# Mutating a nanobody against an ABM domain-containing protein

The target is a bacterial ABM domain-containing protein.

Target sequence: MIALVVTINIKPGFKDQFMASMMGDARGSNNDEPGCLRFDVLQDNEDENQIHLYEIYKDDAAVEAHRNAPHYVKWREECKDWFATENVRRLATPVYPPPEKWEKRAPVD

Starting nanobody, numbered sequentially along the chain: EVQLVESGGGLVQPGRSLTLSCAASGFTVSDYVMGWYRQAPGKQRELVAAIYKRYTSYADSVKGRFTISRDNAKNSIYLQMNSLRPEDTALYYCARIEYSYDDDLKIYWGQGTQVTVSS

Here is the predicted structure of the unmutated complex.
Amino acid sequence: MIALVVTINIKPGFKDQFMASMMGDARGSNNDEPGCLRFDVLQDNEDENQIHLYEIYKDDAAVEAHRNAPHYVKWREECKDWFATENVRRLATPVYPPPEKWEKRAPVD
Amino acid sequence: EVQLVESGGGLVQPGRSLTLSCAASGFTVSDYVMGWYRQAPGKQRELVAAIYKRYTSYADSVKGRFTISRDNAKNSIYLQMNSLRPEDTALYYCARIEYSYDDDLKIYWGQGTQVTVSS
């Protein structure tokens, strides 16, 4: 089980377009990827142009499946010129809840 | 060796339809993200549609008008383009799209097929 914690800095002036595209990746990941257990998009409380992603994958193969998802490719291509900085990514191992308590989230619109 | 060969482009009137085809060799199309990009004169190349297994995505500008599909027996992908508009005029490219685990991008391109929509 793998957690990805990602911080994204959006170019000033592109927040609305970025967030519209980001919702496509979030919905696709949550709803269409069997190995994506969580995909949460979080607004930073201090910087309106910063967001955080909290992603949980079943295994490495699920991360690879996410990279190969058409909704991920669409998001990356639409947003390619709207990242202000290189994304900061942290790989982590979920400790709590314990692995047997994780269930895939129900589809969300 | 990876090869992508597009066909089916042409000159059409607005509101008409075209089907683009892409024959792949050197790999199995169902194993990868496949897509169609387009490049209008003076514009950047943009993703139009992508397909992987049963999942698809579309640029907002073509959603509802264009349909990507795959024929595994012919090792090919297609783009059905309906209700064509002058702004769809572009060179259309077939692509194999790979984002690595580490988020590195690699794209294999075809040579392109021209679509011109003109009143």
């Amino acid at each position: 089980m793998i957690a990805l914690v990602v911080t994204i800095n959006i170019k000033p002036g592109f927040k609305d377009q970025f967030m519209a595209s980001m919702m496509g990746d979030a919905r696709g990941s949550n709803n269409d990827e069997p190995g994506c257990l969580r995909f949460d998009v979080l607004q930073d409380n201090e910087d309106e142009n910063q967001i955080h992603l909290y992603e949980i994958y079943k295994d490495d193969a699920a991360v690879e499946a996410h990279r190969n998802a058409p909704h991920y490719v669409k998001w990356r291509e639409e947003c390619k010129d709207w990242f202000a900085t290189e994304n900061v990514r942290r790989l982590a191992t979920p400790v709590y809840p314990p692995p047997e308590k994780w269930e895939k989230r129900a589809p969300v619109d | 060796e990876v090869q992508l060969v597009e066909s089916g482009g042409g000159l059409v009137q607005p509101g008409r339809s075209l089907t683009l085809s892409c024959a792949a060799s050197g790999f199995t199309v169902s194993d990868y993200v496949m897509g169609w990009y387009r490049q209008a004169p003076g514009k950047q190349r943009e993703l139009v549609a992508a397909i992987y297994k049963r999942y698809t995505s579309y640029a907002d500008s073509v959603k509802g008008r264009f349909t990507i599909s795959r024929d595994n027996a012919k090792n090919s992908i297609y783009l059905q383009m309906n209700s064509l508009r002058p702004e769809d005029t572009a060179l259309y490219y077939c692509a194999r799209i790979e984002y690595s685990y580490d988020d590195d991008l690699k794209i294999y391109w075809g040579q392109g097929t021209q679509v011109t929509v003109s009143s």

Every structure and binding outcome here comes from computation, not measurement.

## 1. Y55K/I97L

The binder's Y55, in CDR2, touches target D32 and P70 and hydrogen-bonds to the D32 backbone. Its I97, in CDR3, rests on target V73. What does Y55K/I97L do to predicted affinity?

It lowers it sharply. No reliable complex emerges, so the two mutations cannot be judged separately. The starting sequence remains the working design.

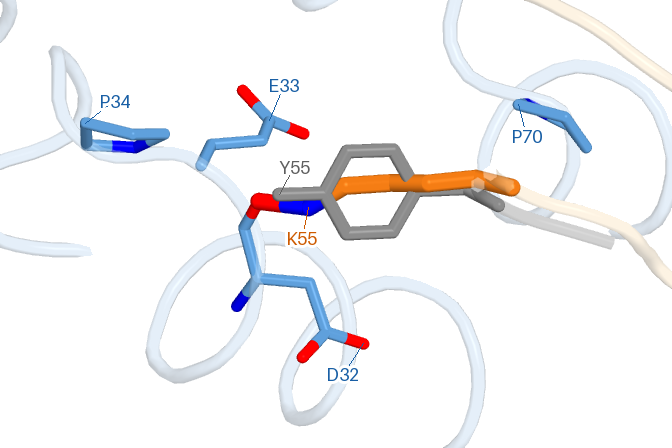
Y55K near target D32, P34 and P70, with the old side chain gray, the new one orange and target residues blue. These views use one predicted model apiece and draw its polar contacts as dashes; the text goes by what most predictions agree on, which may be fewer bonds.

## 2. S57L

S57, in CDR2, lies against target P70 and K74 and hydrogen-bonds to the P70 backbone. What is the expected outcome of S57L?

Probably much weaker binding, with no convincing placement on the target. Leucine lacks serine's hydroxyl and may be too bulky for this spot beside the helix. S57 stays.

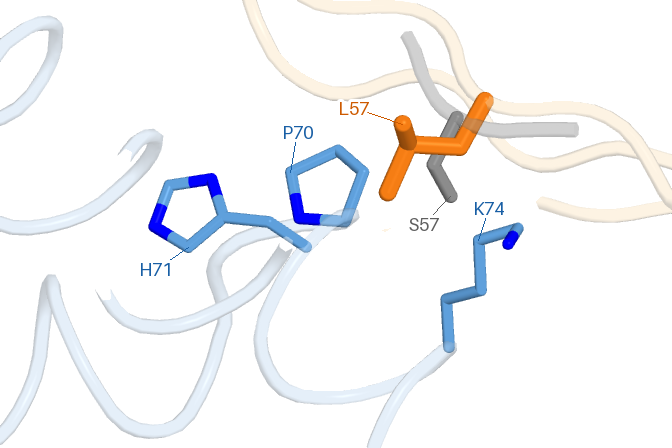
S57L beside target P70, H71 and K74.

## 3. Y99F/D103F

In CDR3, Y99 contacts target R67, Y72, V73 and R76. The binder's D103 forms salt bridges with both arginines and a hydrogen bond with Y72. How would a variant carrying Y99F/D103F compare with the working design?

Its predicted affinity is higher, and it becomes the working design. F99 keeps the same neighbors, while F103 lies against target L4, R67, Y72 and R89 and hydrogen-bonds to R76 through its backbone. Binder Y101 loses its contacts with target D60 and V63. Broader nonpolar packing may outweigh the lost polar bonds, though this variant cannot divide the credit between its mutations.

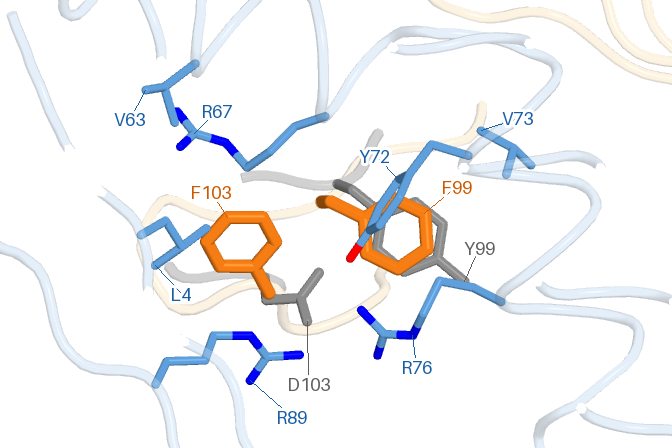
Y99F/D103F among target L4, R67, Y72, V73, R76 and R89.

## 4. Y52K

Y52, in CDR2, sits against target N68 and P70. Does Y52K do anything to binding at all?

Yes, it is predicted to weaken it greatly, and the binder finds no dependable position. A flexible, charged lysine is probably a poor substitute for a flat ring against proline. Y52 is retained.

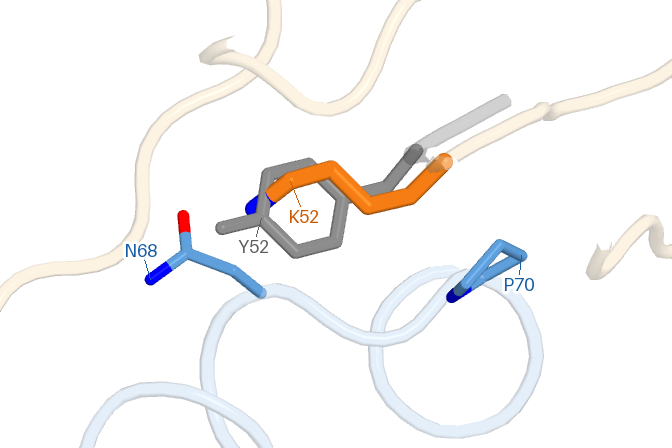
Y52K next to target N68 and P70.

## 5. Y55T

The binder's Y55 reaches target P70 and D32, hydrogen-bonding to the latter's backbone. How would you sum up the effect of Y55T?

Predicted binding is essentially unaltered. T55 still touches P70 but no longer reaches D32, which suggests that the hydrogen bond contributes little. The working design keeps Y55.

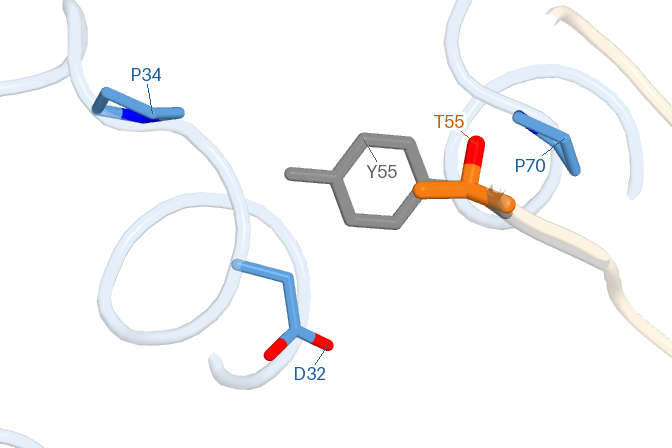
Y55T with target D32, P34 and P70.

## 6. F103D/K106H

In CDR3, F103 covers target L4, R67, Y72 and R89, while K106 has no lasting contact with the target. What does F103D/K106H do to affinity?

It lowers predicted affinity greatly, and both mutations are dropped. D103 recovers its salt bridges to target R67 and R76 and its hydrogen bond to Y72, and the backbone of binder Y101 bonds to R67. These links apparently cannot replace the ring's packing, although K106H may share the blame.

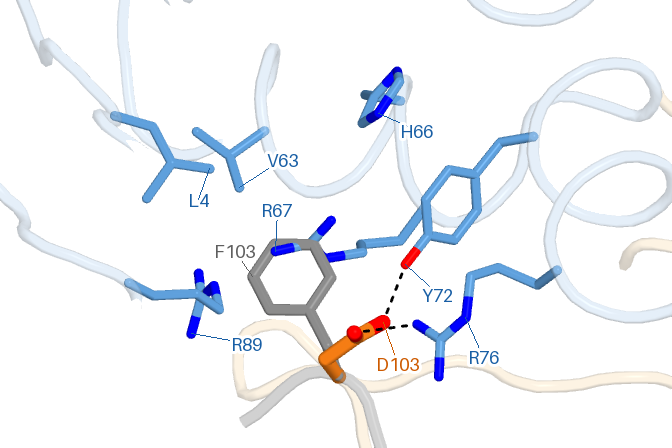
F103D among target L4, R67, Y72, R76 and R89.

## 7. Y52H

The ring of binder Y52 rests on target N68 and P70. What outcome should we expect from Y52H?

Probably unchanged binding. H52 touches the same residues, so a smaller, more polar ring seems able to supply the flat surface that lysine lacks. With no clear gain, Y52 stays.

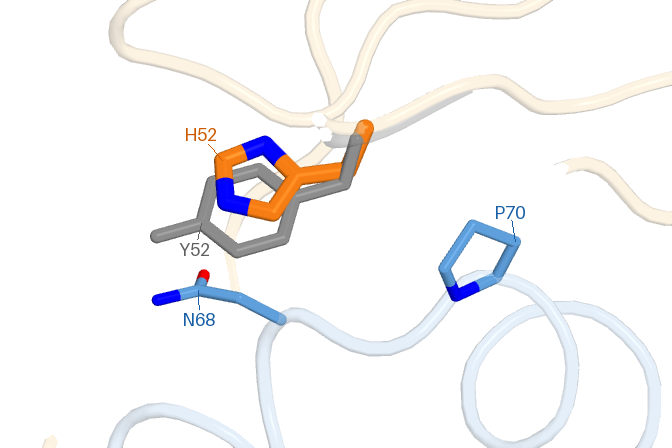
Y52H beside target N68 and P70.

## 8. Y52F

Imagine a binder that differs from the working design only by Y52F, which removes the hydroxyl from the ring contacting target N68 and P70. How would its affinity compare?

It is predicted to be comparable. F52 preserves those contacts, suggesting that the ring matters here and the hydroxyl is dispensable. The working design is unchanged.

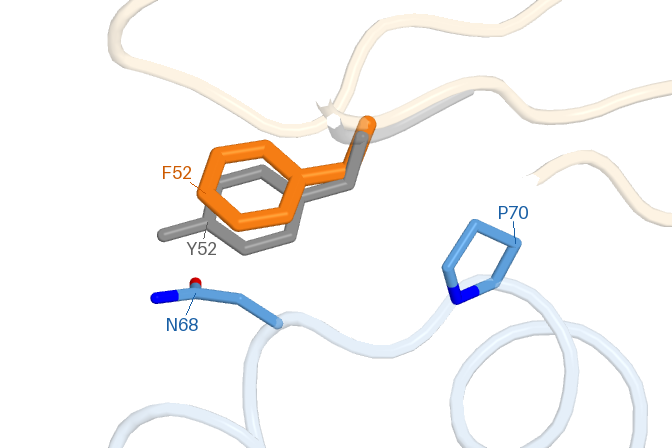
Y52F beside target N68 and P70.

## 9. S100E/F103A

In CDR3, the S100 backbone hydrogen-bonds to target R67, and F103 lies across target L4, R67, Y72 and R89. Does S100E/F103A affect binding?

Yes, predicted binding is far weaker, and the variant is set aside. There is no trustworthy complex to inspect. Shrinking the ring to a methyl group is a plausible cause, but the added glutamate could also contribute.

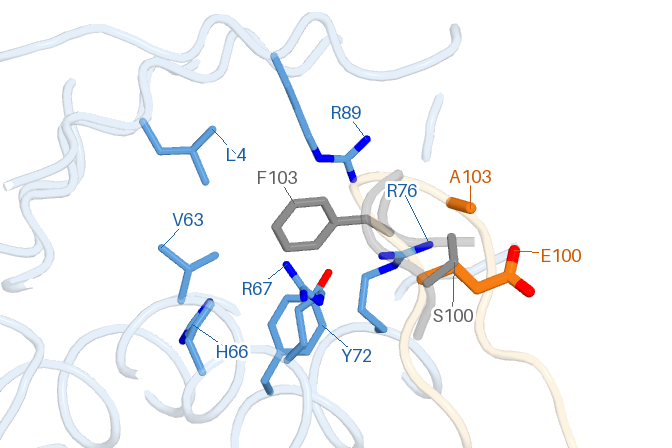
S100E/F103A overlaid on the earlier design's pose, near target L4, R67, Y72 and R89.

## 10. F103G

F103G removes the binder side chain that meets target L4, R67, Y72 and R89. In short, what is the consequence?

Greatly reduced binding is predicted. G103 keeps the backbone hydrogen bond to target R76 but none of the packing, and binder S100 loses its bond to R67. This single mutation points to the ring's importance, though glycine may also loosen the loop. F103 stays.

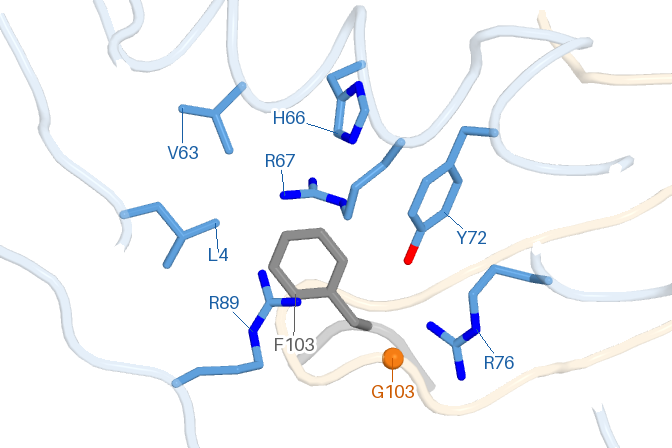
F103G among target L4, R67, Y72, R76 and R89.

## 11. T56M/F103K

T56, in CDR2, only grazes target P70, whereas binder F103 presses against target L4, R67, Y72 and R89. What does T56M/F103K do to predicted affinity?

It lowers it steeply, leaving the binding geometry uncertain. Lysine replaces the ring with a positive charge near the target's arginines, a likely penalty, though the effect of T56M is not isolated. Neither mutation is kept.

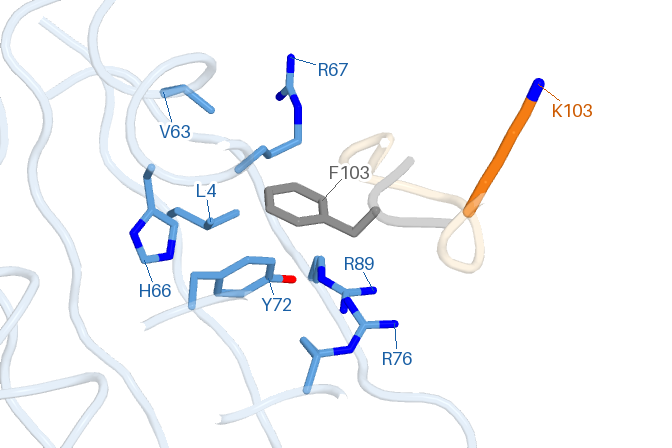
F103K overlaid on the earlier design's pose, near target L4, R67, R76 and R89.

## 12. F99R/Y101N

In CDR3, F99 nestles among target R67, Y72, V73 and R76, while Y101 just brushes R67. What is the expected result of F99R/Y101N?

Probably a large loss of binding, so the variant is dropped. R99 forms a salt bridge with target E64 but sits against the like-charged R67, and N101 makes no stable contact.

Elsewhere, binder D102 pairs with target R67 and binder L105 meets target E77. However, binder S100 loses its bond to R67, and F103 loses contact with target L4 and R67. The loop seems to rearrange at the expense of its aromatic packing, and either mutation could contribute.

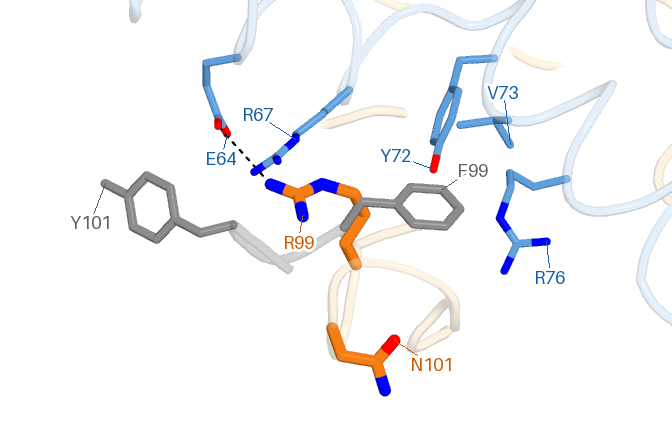
F99R/Y101N with target E64, R67, Y72, V73 and R76.

## 13. F99E

Suppose the only change is F99E, which puts an acid in place of the binder ring touching target R67, Y72, V73 and R76. How would affinity compare with the working design?

It is predicted to be far lower. E99 makes a salt bridge with R76 and a hydrogen bond with Y72, while binder V33 and L105 gain contacts with target V73 and E77, respectively. Yet binder F103 loses target L4 and Y72. Matching the nearby charge apparently does not repay the disturbed packing, and F99 stays.

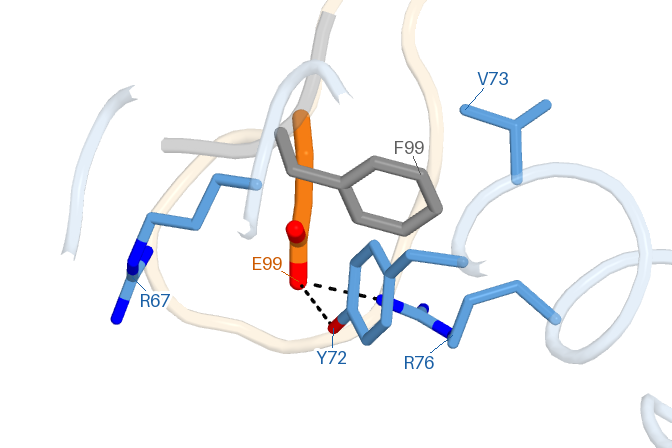
F99E among target R67, Y72, V73 and R76.

## 14. F99Y

F99Y restores the original hydroxyl to the binder ring that sits among target R67, Y72, V73 and R76. Does it change binding at all?

Yes, it weakens predicted binding severely, and no well-defined complex forms. Phenylalanine is therefore favored at 99 when F103 is present, and it stays. The contacts do not explain why, since tyrosine fits in the starting design. Perhaps the hydroxyl is tolerated beside D103 but not beside another ring.

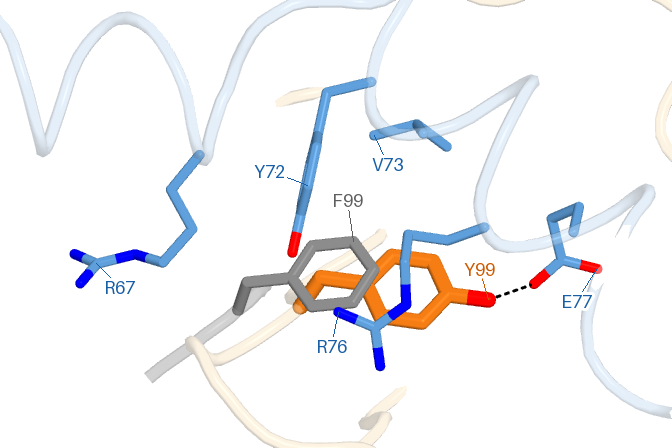
F99Y near target R67, Y72, V73, R76 and E77.

## 15. I51Q

I51, in CDR2, makes only glancing contact with target P70. How would you summarize the effect of I51Q?

Computed binding is about the same. Q51 is just as marginal to the interface, which probably explains why the added polarity matters little. I51 is retained.

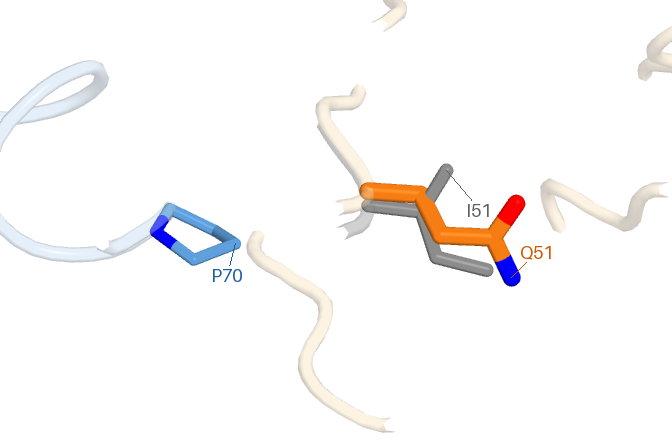
I51Q near target P70.

## 16. V33L

V33, in CDR1, touches target N68. What does V33L do to the binder's affinity?

It raises predicted affinity, and the mutation joins the working design. L33 keeps the N68 contact and also reaches target P70 and V73. The longer side chain probably fills space over this nonpolar patch that valine leaves open.

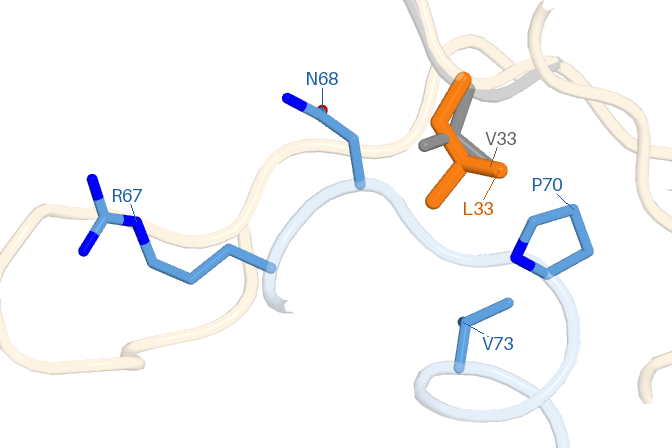
V33L with target R67, N68, P70 and V73.

## 17. S57T/I107D

Binder S57 hydrogen-bonds to the backbone of target P70 and contacts P70 and K74. I107, in CDR3, skims target E77. What binding outcome is expected from S57T/I107D?

Probably much poorer binding, with no credible docked arrangement. Threonine's extra methyl group may crowd the helix, or the aspartate may repel E77, and this variant cannot tell these causes apart. Neither mutation is kept.

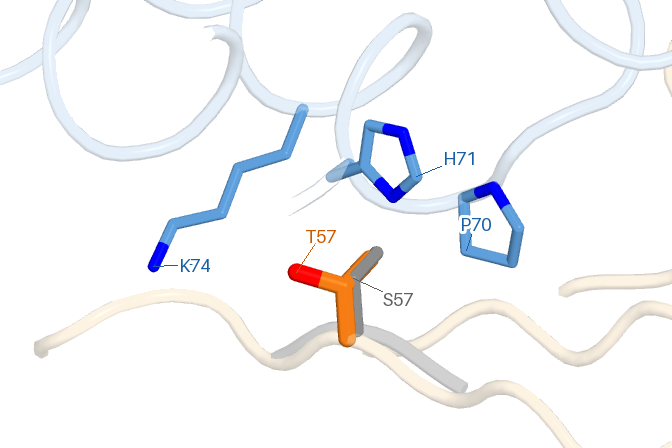
S57T beside target P70, H71 and K74.

## What the target favors

The best design carries V33L/Y99F/D103F. Its complex is modelled with confidence, and its predicted binding is far better than that of the starting nanobody.

Final sequence: EVQLVESGGGLVQPGRSLTLSCAASGFTVSDYLMGWYRQAPGKQRELVAAIYKRYTSYADSVKGRFTISRDNAKNSIYLQMNSLRPEDTALYYCARIEFSYDFDLKIYWGQGTQVTVSS

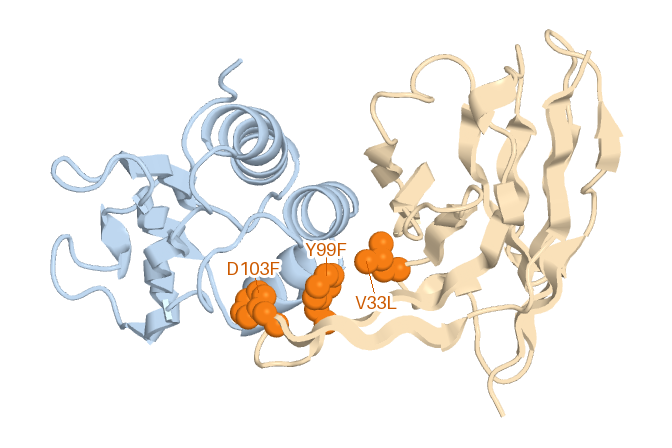
The whole final complex, with the target pale blue, the binder pale orange and the V33L/Y99F/D103F side chains as orange spheres.

The predictions favor nonpolar packing over the target's helical stretch from R67 to R76. In CDR3, that means phenylalanine at both 99 and 103, with the latter extending to target L4 and R89 on the strands. In CDR1, leucine at 33 covers target P70 and V73 better than valine does.

In CDR2, they favor a ring at 52, where tyrosine, histidine and phenylalanine perform alike, and a small serine at 57 to bond with the target backbone. Binder positions 51 and 55 tolerate glutamine and threonine, respectively, without gain. Framework residues Y37, R45, L47 and D60 contact the target between V73 and K80, but their preferences are untested.

The predictions argue against lysine at 52, bulk at 57, a charge or hydroxyl at 99 alongside F103, and loss of the ring at 103. Although the target's arginines offer salt bridges, the variants that place acids at 99 or 103 are predicted to bind less well than those with phenylalanine at both.